# Reshaping a minibinder against a Clostridia recombinase

A tryptophan projects from one helix of this recombinase from Clostridia, next to a strip of phenylalanines and isoleucines bordered by charged side chains. That surface is the target for a 66-residue, two-helix minibinder.

Target sequence: MHKEISKQSKIVDEAVKYQKERDKIIADNKKLHNTVKEIKHEYQNKNNTLDLKYDNRKKELEKEYQEKSYNLEYEYKYKVSKLEKENSKLHKIIDKFYETIDKFIHWICVKFDIAEEDNLIRDFQKETNTFLDPEKQIKHEEMEKEWDLER

Starting binder: RRRLARRILRRFLRRFAAIVRKALASDGDDDTVEDVHDQLDDLSEEWYELADEAADDADDDDDDDD

Predicted starting complex, target first:
């Protein structure tokens, strides 16, 4: 009787121990499952944050490119417009020089009864063309400016 | 007179060349361009004065082969 009671008490003790171990394993497994779930969620959030940062940086770079392109185009147009204005002024000056020469030649020819084909008039025209030759004067200045621009 | 015409042409050329040099020394400044235009207009209107100056020189110096 004492031996059977002790044997039954050991069986109950082992059953309780086994149930406690099983309950602990189930609880630990549930904790691991929740931890894995949280890690997956954090990983997804980090990926989403990185995607947003990438997209934002891409938009910022596009905006900077558009602004730089616009500024370069503006500077180019400004320089071209300035050069066109200077060229127009030079043409007006050259036209005025030729007009002045033509008026004076006409007056001399009429006043002194000299033909326009006369060597005196042709020699004068050759000398004035030496001063007015835009190829010798303007071309030299344009070559120097183009030289600087190429560099 | 042909000789007088030559003297007038020389005087015009000298004044014209001075105006051309002034324009070439400029960077296309608006004030300088306007002044050059005004000087050319003055030159265009004042050639009678050049004729008188050349006539005076012809009376003084009749022999000139330069």
């Amino acid at each position: 009787m004492h031996k059977e009671i002790s044997k039954q008490s050991k069986i109950v003790d082992e059953a309780v121990k086994y149930q406690k171990e099983r309950d602990k394993i189930i609880a630990d497994n549930k904790k691991l499952h929740n931890t894995v779930k949280e890690i997956k969620h954090e990983y997804q959030n980090k990926n989403n944050t990185l995607d947003l940062k990438y997209d934002n940086r891409k938009k910022e770079l596009e905006k900077e490119y558009q602004e730089k392109s616009y500024n370069l185009e503006y500077e180019y147009k400004y320089k071209v417009s300035k050069l066109e204005k200077e060229n127009s002024k030079l043409h007006k000056i050259i036209d005025k020089f030729y007009e002045t020469i033509d008026k004076f030649i006409h007056w001399i020819c009429v006043k002194f009864d000299i033909a326009e084909e006369d060597n005196l008039i042709r020699d004068f025209q050759k000398e004035t063309n030496t001063f007015l030759d835009p190829e010798k004067q303007i071309k030299h200045e344009e070559m120097e400016k183009e030289w600087d621009l190429e560099r | 007179r042909r000789r007088l015409a030559r003297r007038i042409l020389r005087r015009f050329l000298r004044r014209f060349a001075a105006i051309v040099r002034k324009a070439l020394a400029s960077d296309g400044d608006d004030d300088t361009v306007e002044d050059v235009h005004d000087q050319l207009d003055d030159l265009s209107e004042e050639w009678y004065e050049l004729a008188d100056e050349a006539a005076d020189d012809a009376d003084d110096d009749d022999d000139d082969d330069d």

The tryptophan is the target's Trp107, and the binder's second helix rests against it. The first helix follows the oily strip, covering target Phe97, Phe104, Phe112 and Phe124.

Every structure and binding verdict here comes from a prediction, with nothing measured. Each variant is made from, and compared with, the best design so far, called the parent sequence.

## R1G/L24F

Binder Arg1 only grazes target Phe112, while Leu24, on the first helix, lies against target Gln137. In terms of predicted binding, R1G/L24F is an improvement, and it becomes the parent sequence.

Gly1 and Phe24 keep the same neighbours. Elsewhere, binder Asp52 gains a salt bridge to target Lys111, and binder Ile19 leaves target Phe97. The bridge may help, but neither swap can be credited alone.

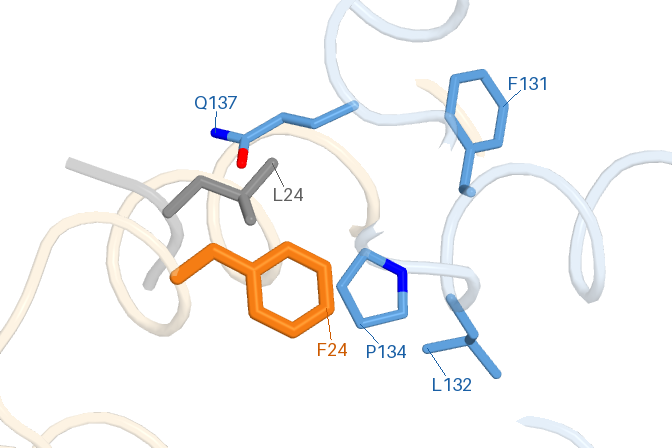
L24F beside target Phe131, Leu132, Pro134 and Gln137, with the old side chain gray, the new one orange and target residues blue. Throughout, dashed lines are the polar contacts of just the one model drawn; the text counts only contacts that most of the models share.

## L4F

Binder Leu4, early in the first helix, leans on target Phe112. L4F seems to diminish predicted affinity sharply and is dropped.

Phe4 still meets Phe112, but binder Ile8 loses target Ile108 and binder Tyr48 loses target Trp107. The rigid ring may disturb how both helices sit.

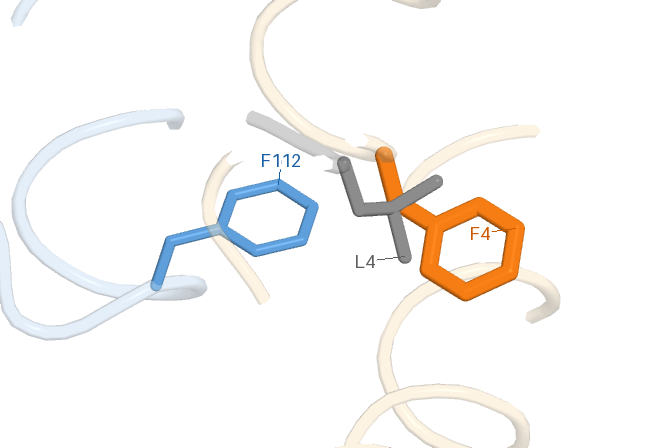
L4F next to target Phe112.

## R2K/A5V

Binder Arg2 forms a salt bridge with target Asp118 and touches Leu120; binder Ala5 sits against target Phe112. The model's verdict on R2K/A5V is severely impaired binding, so the parent sequence stays.

No reliable bound structure emerges. Branched valine might crowd a space that suits alanine, or lysine might replace arginine poorly, but there are no contacts to settle it.

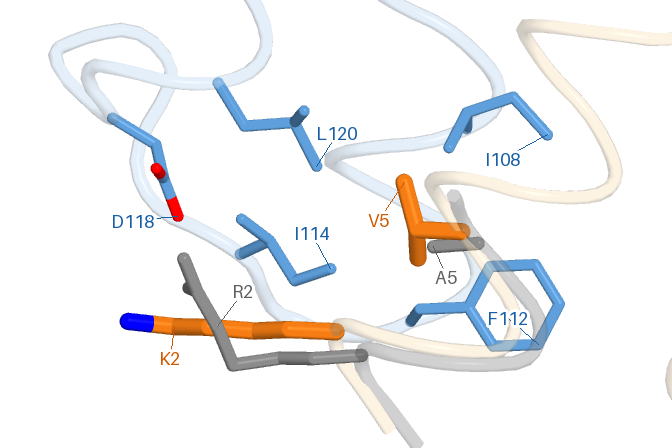
R2K/A5V among target Ile108, Phe112, Asp118 and Leu120.

## R21K/L40K

Binder Arg21, on the first helix, pairs with target Glu144. Leu40, on the second, lies against target Lys96 and Phe97. Computed affinity following R21K/L40K turns out far lower, and both swaps are discarded.

The binder cannot be placed with confidence. Burying a positive charge beside Lys96 is a plausible cause, though R21K may contribute.

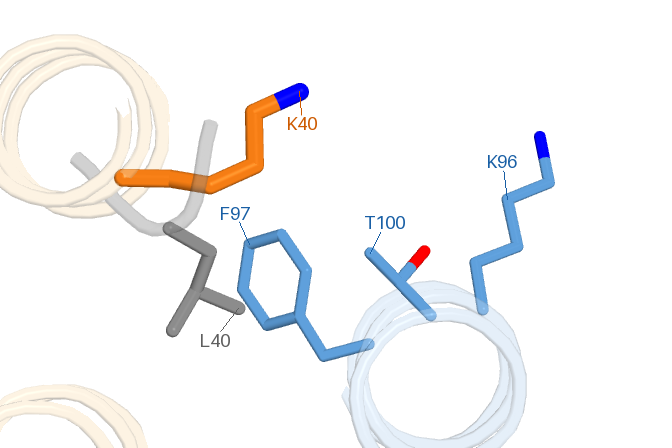
L40K facing target Lys96, Phe97 and Thr100.

## L13R/A51V

Midway along the binder's first helix, Leu13 touches target Phe124, Glu127, Thr128, Phe131 and Trp147. Ala51, on the second, meets target Trp107. The binder bearing L13R/A51V is predicted to perform much like the parent sequence, which is retained.

Arg13 forms a salt bridge with Glu127 but gives up Phe124 and Thr128, while Val51 adds target Lys111. The gains and losses may cancel.

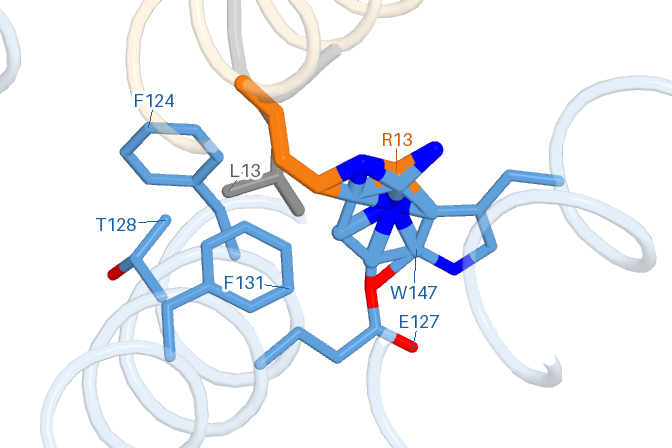
L13R among target Phe124, Glu127, Phe131 and Trp147.

## Y48F

Binder Tyr48 rests on target Trp107 from the second helix. In modelled binding, Y48F against the parent sequence is roughly a tie, and the swap is not kept.

The ring still reaches Trp107, suggesting the hydroxyl is dispensable. Binder Ala51 leaves Trp107 and binder Asp52 loses its salt bridge, at little apparent cost.

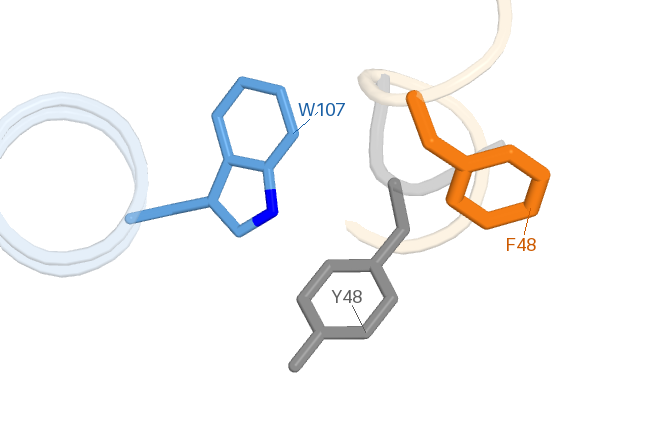
Y48F beside target Trp107.

## G1V/H37E

Binder Gly1 skims target Phe112, and second-helix His37 lies against target Lys96. For predicted binding, G1V/H37E is a step backward and is set aside.

Val1 settles onto Phe112 and binder Ile19 regains target Phe97, but Glu37 hardly reaches Lys96. Losing the histidine's packing may be the cost: opposite charges do not automatically make a salt bridge.

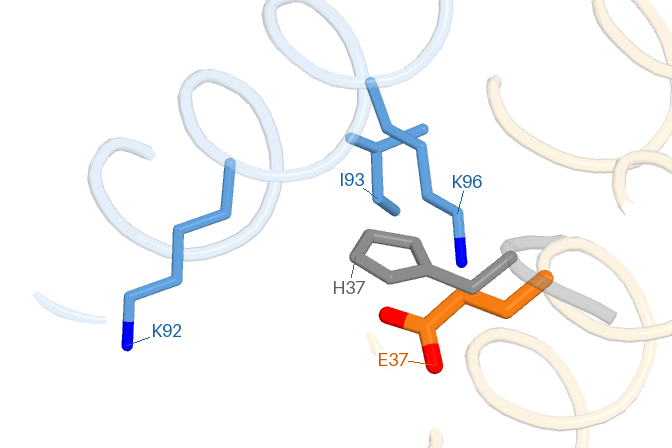
H37E near target Lys92, Ile93 and Lys96.

## L13M/A51I

Binder Leu13 occupies the aromatic patch around target Phe124, and binder Ala51 touches target Trp107. L13M/A51I appears to reduce computed affinity, so the parent sequence stands.

Ile51 keeps Trp107, but Met13 loses target Thr128 and Trp147, and binder Ile8 slips off target Ile108. Packing lost without a compensating polar bond could explain the drop.

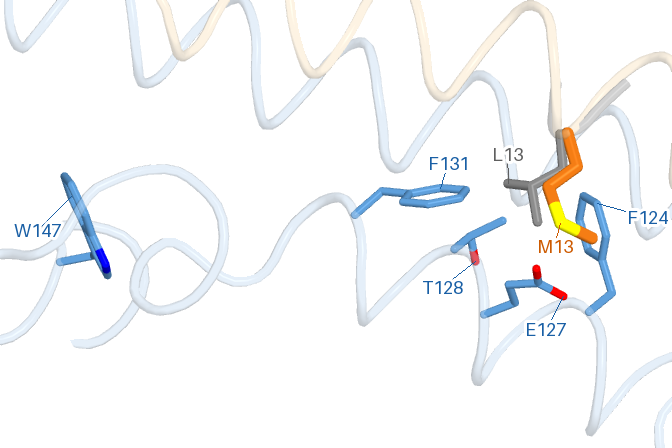
L13M among target Phe124, Thr128, Phe131 and Trp147.

## F12T

Binder Phe12 reaches from the first helix to target Thr100, Phe104 and Phe124. For F12T, the model reports essentially unaltered binding, and the swap is not adopted.

Thr12 keeps both phenylalanines. Other contacts reshuffle: binder Arg10 gains target Trp147, for example, while binder Asp52 loses its salt bridge. A large ring seems unnecessary here.

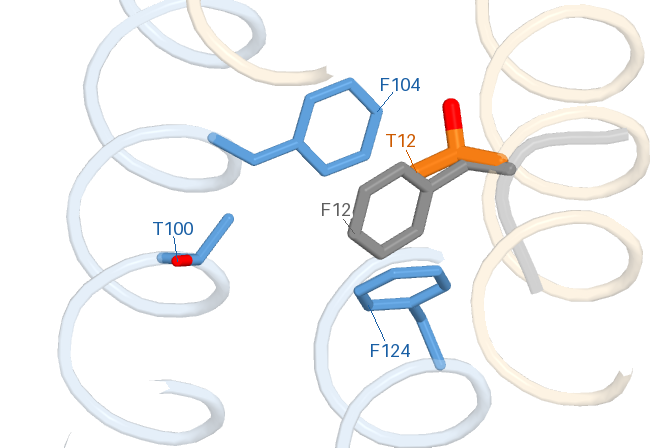
F12T against target Thr100, Phe104 and Phe124.

## F16T

One turn along, binder Phe16 contacts target Phe97, Ile101 and Leu132. Predicted affinity after F16T comes out higher, making this the new parent sequence.

Thr16 keeps Phe97 and Ile101, and the binder shifts. Its Leu9 gains target Ile105, its Phe12 gains target Ile101, and its Arg10 forms a salt bridge with target Glu127, although some other packing is lost. The smaller side chain probably lets the helix settle more favorably.

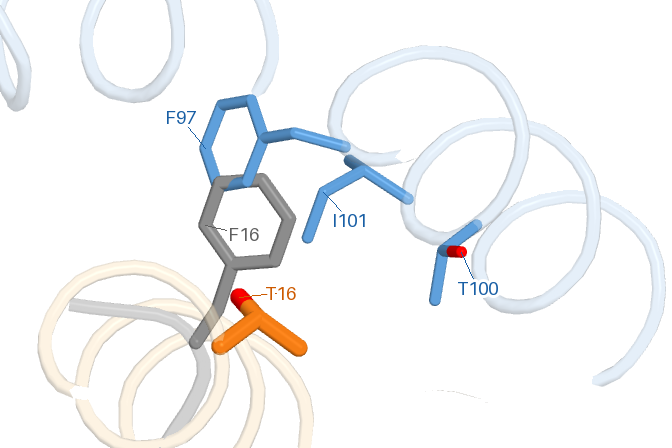
F16T near target Phe97, Thr100 and Ile101, with the old binder laid onto the new pose.

## I8F

Binder Ile8 now touches target Phe104 and Phe112. The variant carrying I8F is expected to bind about as well as the parent sequence, which stays.

Phe8 holds only Phe112, so the extra bulk apparently buys no extra packing.

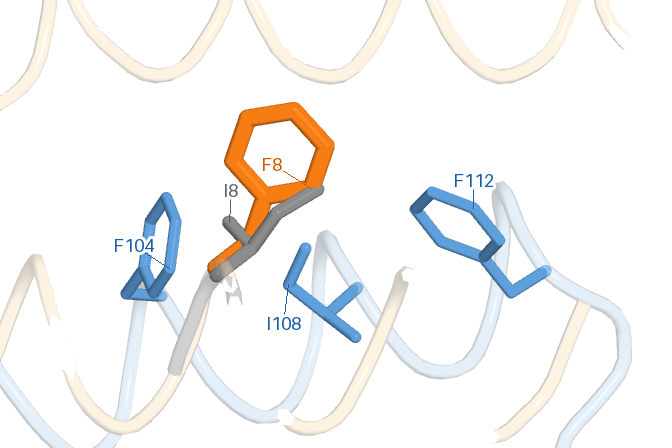
I8F beside target Phe104, Ile108 and Phe112.

## R10E/A17K

On the binder's first helix, Arg10 pairs with target Glu127 and touches Trp147, while Ala17 meets target Phe131. R10E/A17K versus the parent sequence is close to a draw in predicted binding, and neither swap carries forward.

Lys17 keeps Phe131, but Glu10 brings negative charge near Glu127, and binder Leu13 and Arg14 lose Phe131. The contacts do not explain why this is tolerated.

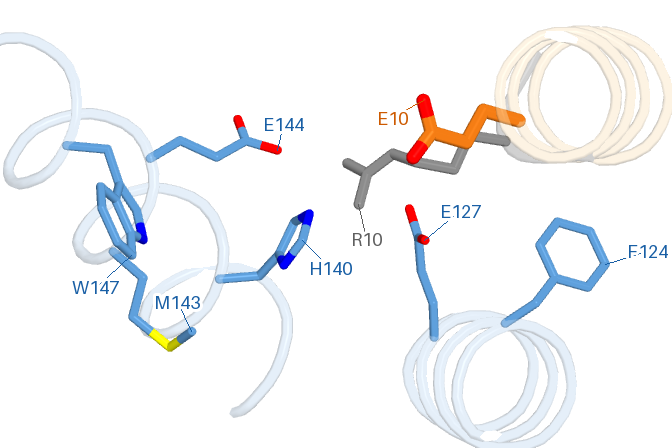
R10E near target Phe124, Glu127, Glu144 and Trp147.

## L4R/L9W

Binder Leu4 touches target Phe112, and binder Leu9 nestles among target Phe104, Ile105, Ile108 and Phe124. In computed binding, L4R/L9W is neither a clear gain nor a loss, leaving the parent sequence in place.

Arg4 still lies on Phe112, perhaps helped by its flexibility. Trp9 trades Phe104 for target Ile101 and hydrogen-bonds to target Glu127, while binder Asp56 pairs with target Lys111. Packing lost farther along the first helix may offset these additions.

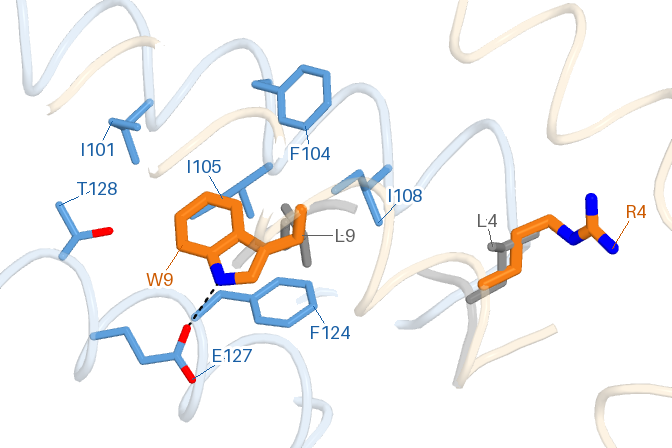
L4R/L9W with target Ile101, Phe104, Ile108, Phe124 and Glu127.

## L9F/R10E

Binder Leu9 fills that same hydrophobic pocket, with neighbouring Arg10 bridging to target Glu127. The binder bearing L9F/R10E is predicted to underperform the parent sequence badly and is discarded.

The binder moves, Phe9 loses target Ile105, and Glu10 finds no stable partner. Since R10E is tolerated alongside A17K, and tryptophan at position 9 alongside L4R, neither charge reversal nor bulk alone explains this. The trouble may be phenylalanine's particular fit, or the combination.

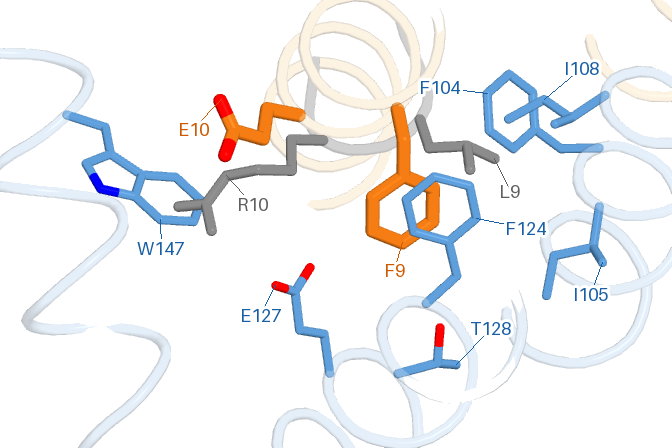
L9F/R10E among target Phe104, Ile105, Phe124, Glu127 and Trp147.

## L13Y/R14S

Binder Leu13 now contacts target Phe97, Ile101, Phe124, Glu127, Thr128 and Phe131. Binder Arg14 touches Phe131 and pairs with target Glu144. L13Y/R14S seems to enhance predicted affinity and becomes the parent sequence.

Tyr13 keeps much of that packing, reaches target His140 and Trp147, and hydrogen-bonds to His140 and the Thr128 backbone. Ser14 meets target Trp147 and Asp148. A ring with a polar tip plausibly suits this partly polar pocket, though the swaps are not tested separately.

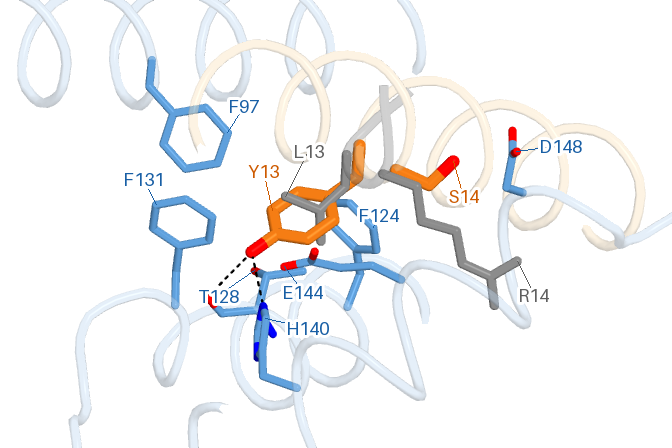
L13Y/R14S among target Phe97, Phe124, Thr128, His140, Glu144 and Asp148.

## A5N/D52P

Binder Ala5 sits against target Phe112, and second-helix Asp52 bridges to target Lys111. For A5N/D52P, the model returns greatly impaired binding, and the parent sequence is kept.

There is no trustworthy complex to inspect. Proline removes the charge and may break the helix, while asparagine may be too large beside Phe112.

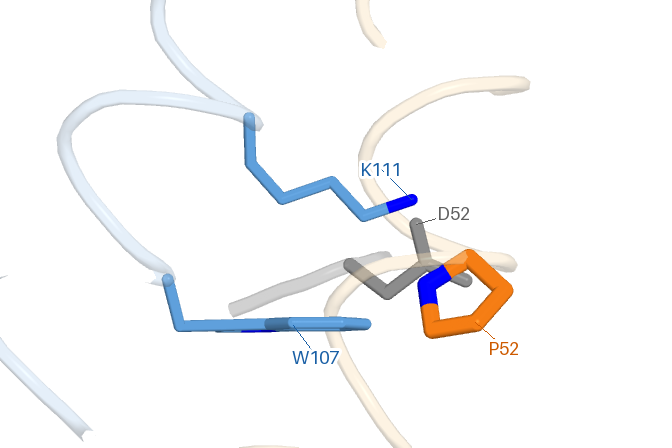
D52P near target Trp107 and Lys111, with the variant laid onto the earlier design's pose.

## The resulting design: R1G/L13Y/R14S/F16T/L24F

The best design overall is predicted to bind far better than the start, with a confidently modelled interface.

Final binder: GRRLARRILRRFYSRTAAIVRKAFASDGDDDTVEDVHDQLDDLSEEWYELADEAADDADDDDDDDD

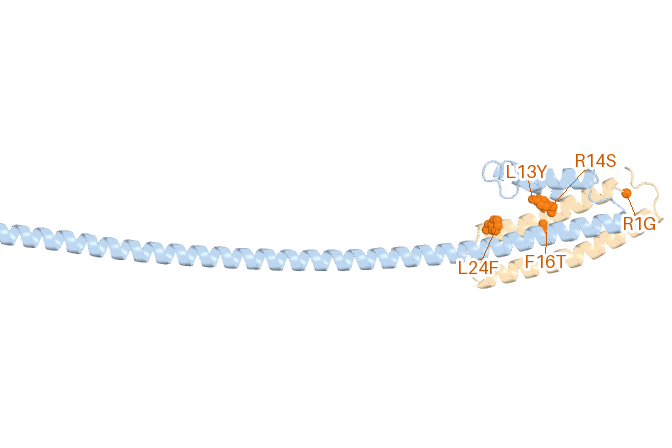
The final complex, with the target pale blue, the binder pale orange and side chains that differ from the start as orange spheres.

## What this target wants

The predictions favor a first helix with a hydrophobic face of well-matched sizes. Binder Leu4, Ala5 and Ile8 surround target Phe112, while Leu9 and Phe12 cover target Phe104. Farther along, binder Val20 meets target Phe97, and binder Phe24 ends up against target Leu90, Ile93 and Ile94. Between these ends, the models prefer small threonine to phenylalanine at binder position 16, and a hydrogen-bonding tyrosine at 13 together with serine at 14.

Complementary charges line the edges. Binder Arg2, Arg10, Arg15 and Arg21 pair with acidic target residues, and binder Asp41 and Asp52 pair with target Lys96 and Lys111, though not every bridge appears essential. The second helix also supplies packing, with His37 and Leu40 at target Lys96, and aromatic Trp47 and Tyr48 around target Phe104 and Trp107.

The predictions argue most directly against phenylalanine at binder position 4. Paired swaps also suggest caution about enlarging Ala5, placing glutamate at 37, lysine at 40 or proline at 52, and about L9F/R10E and L13M/A51I. Oily as this surface is, the models do not reliably reward extra hydrophobic bulk.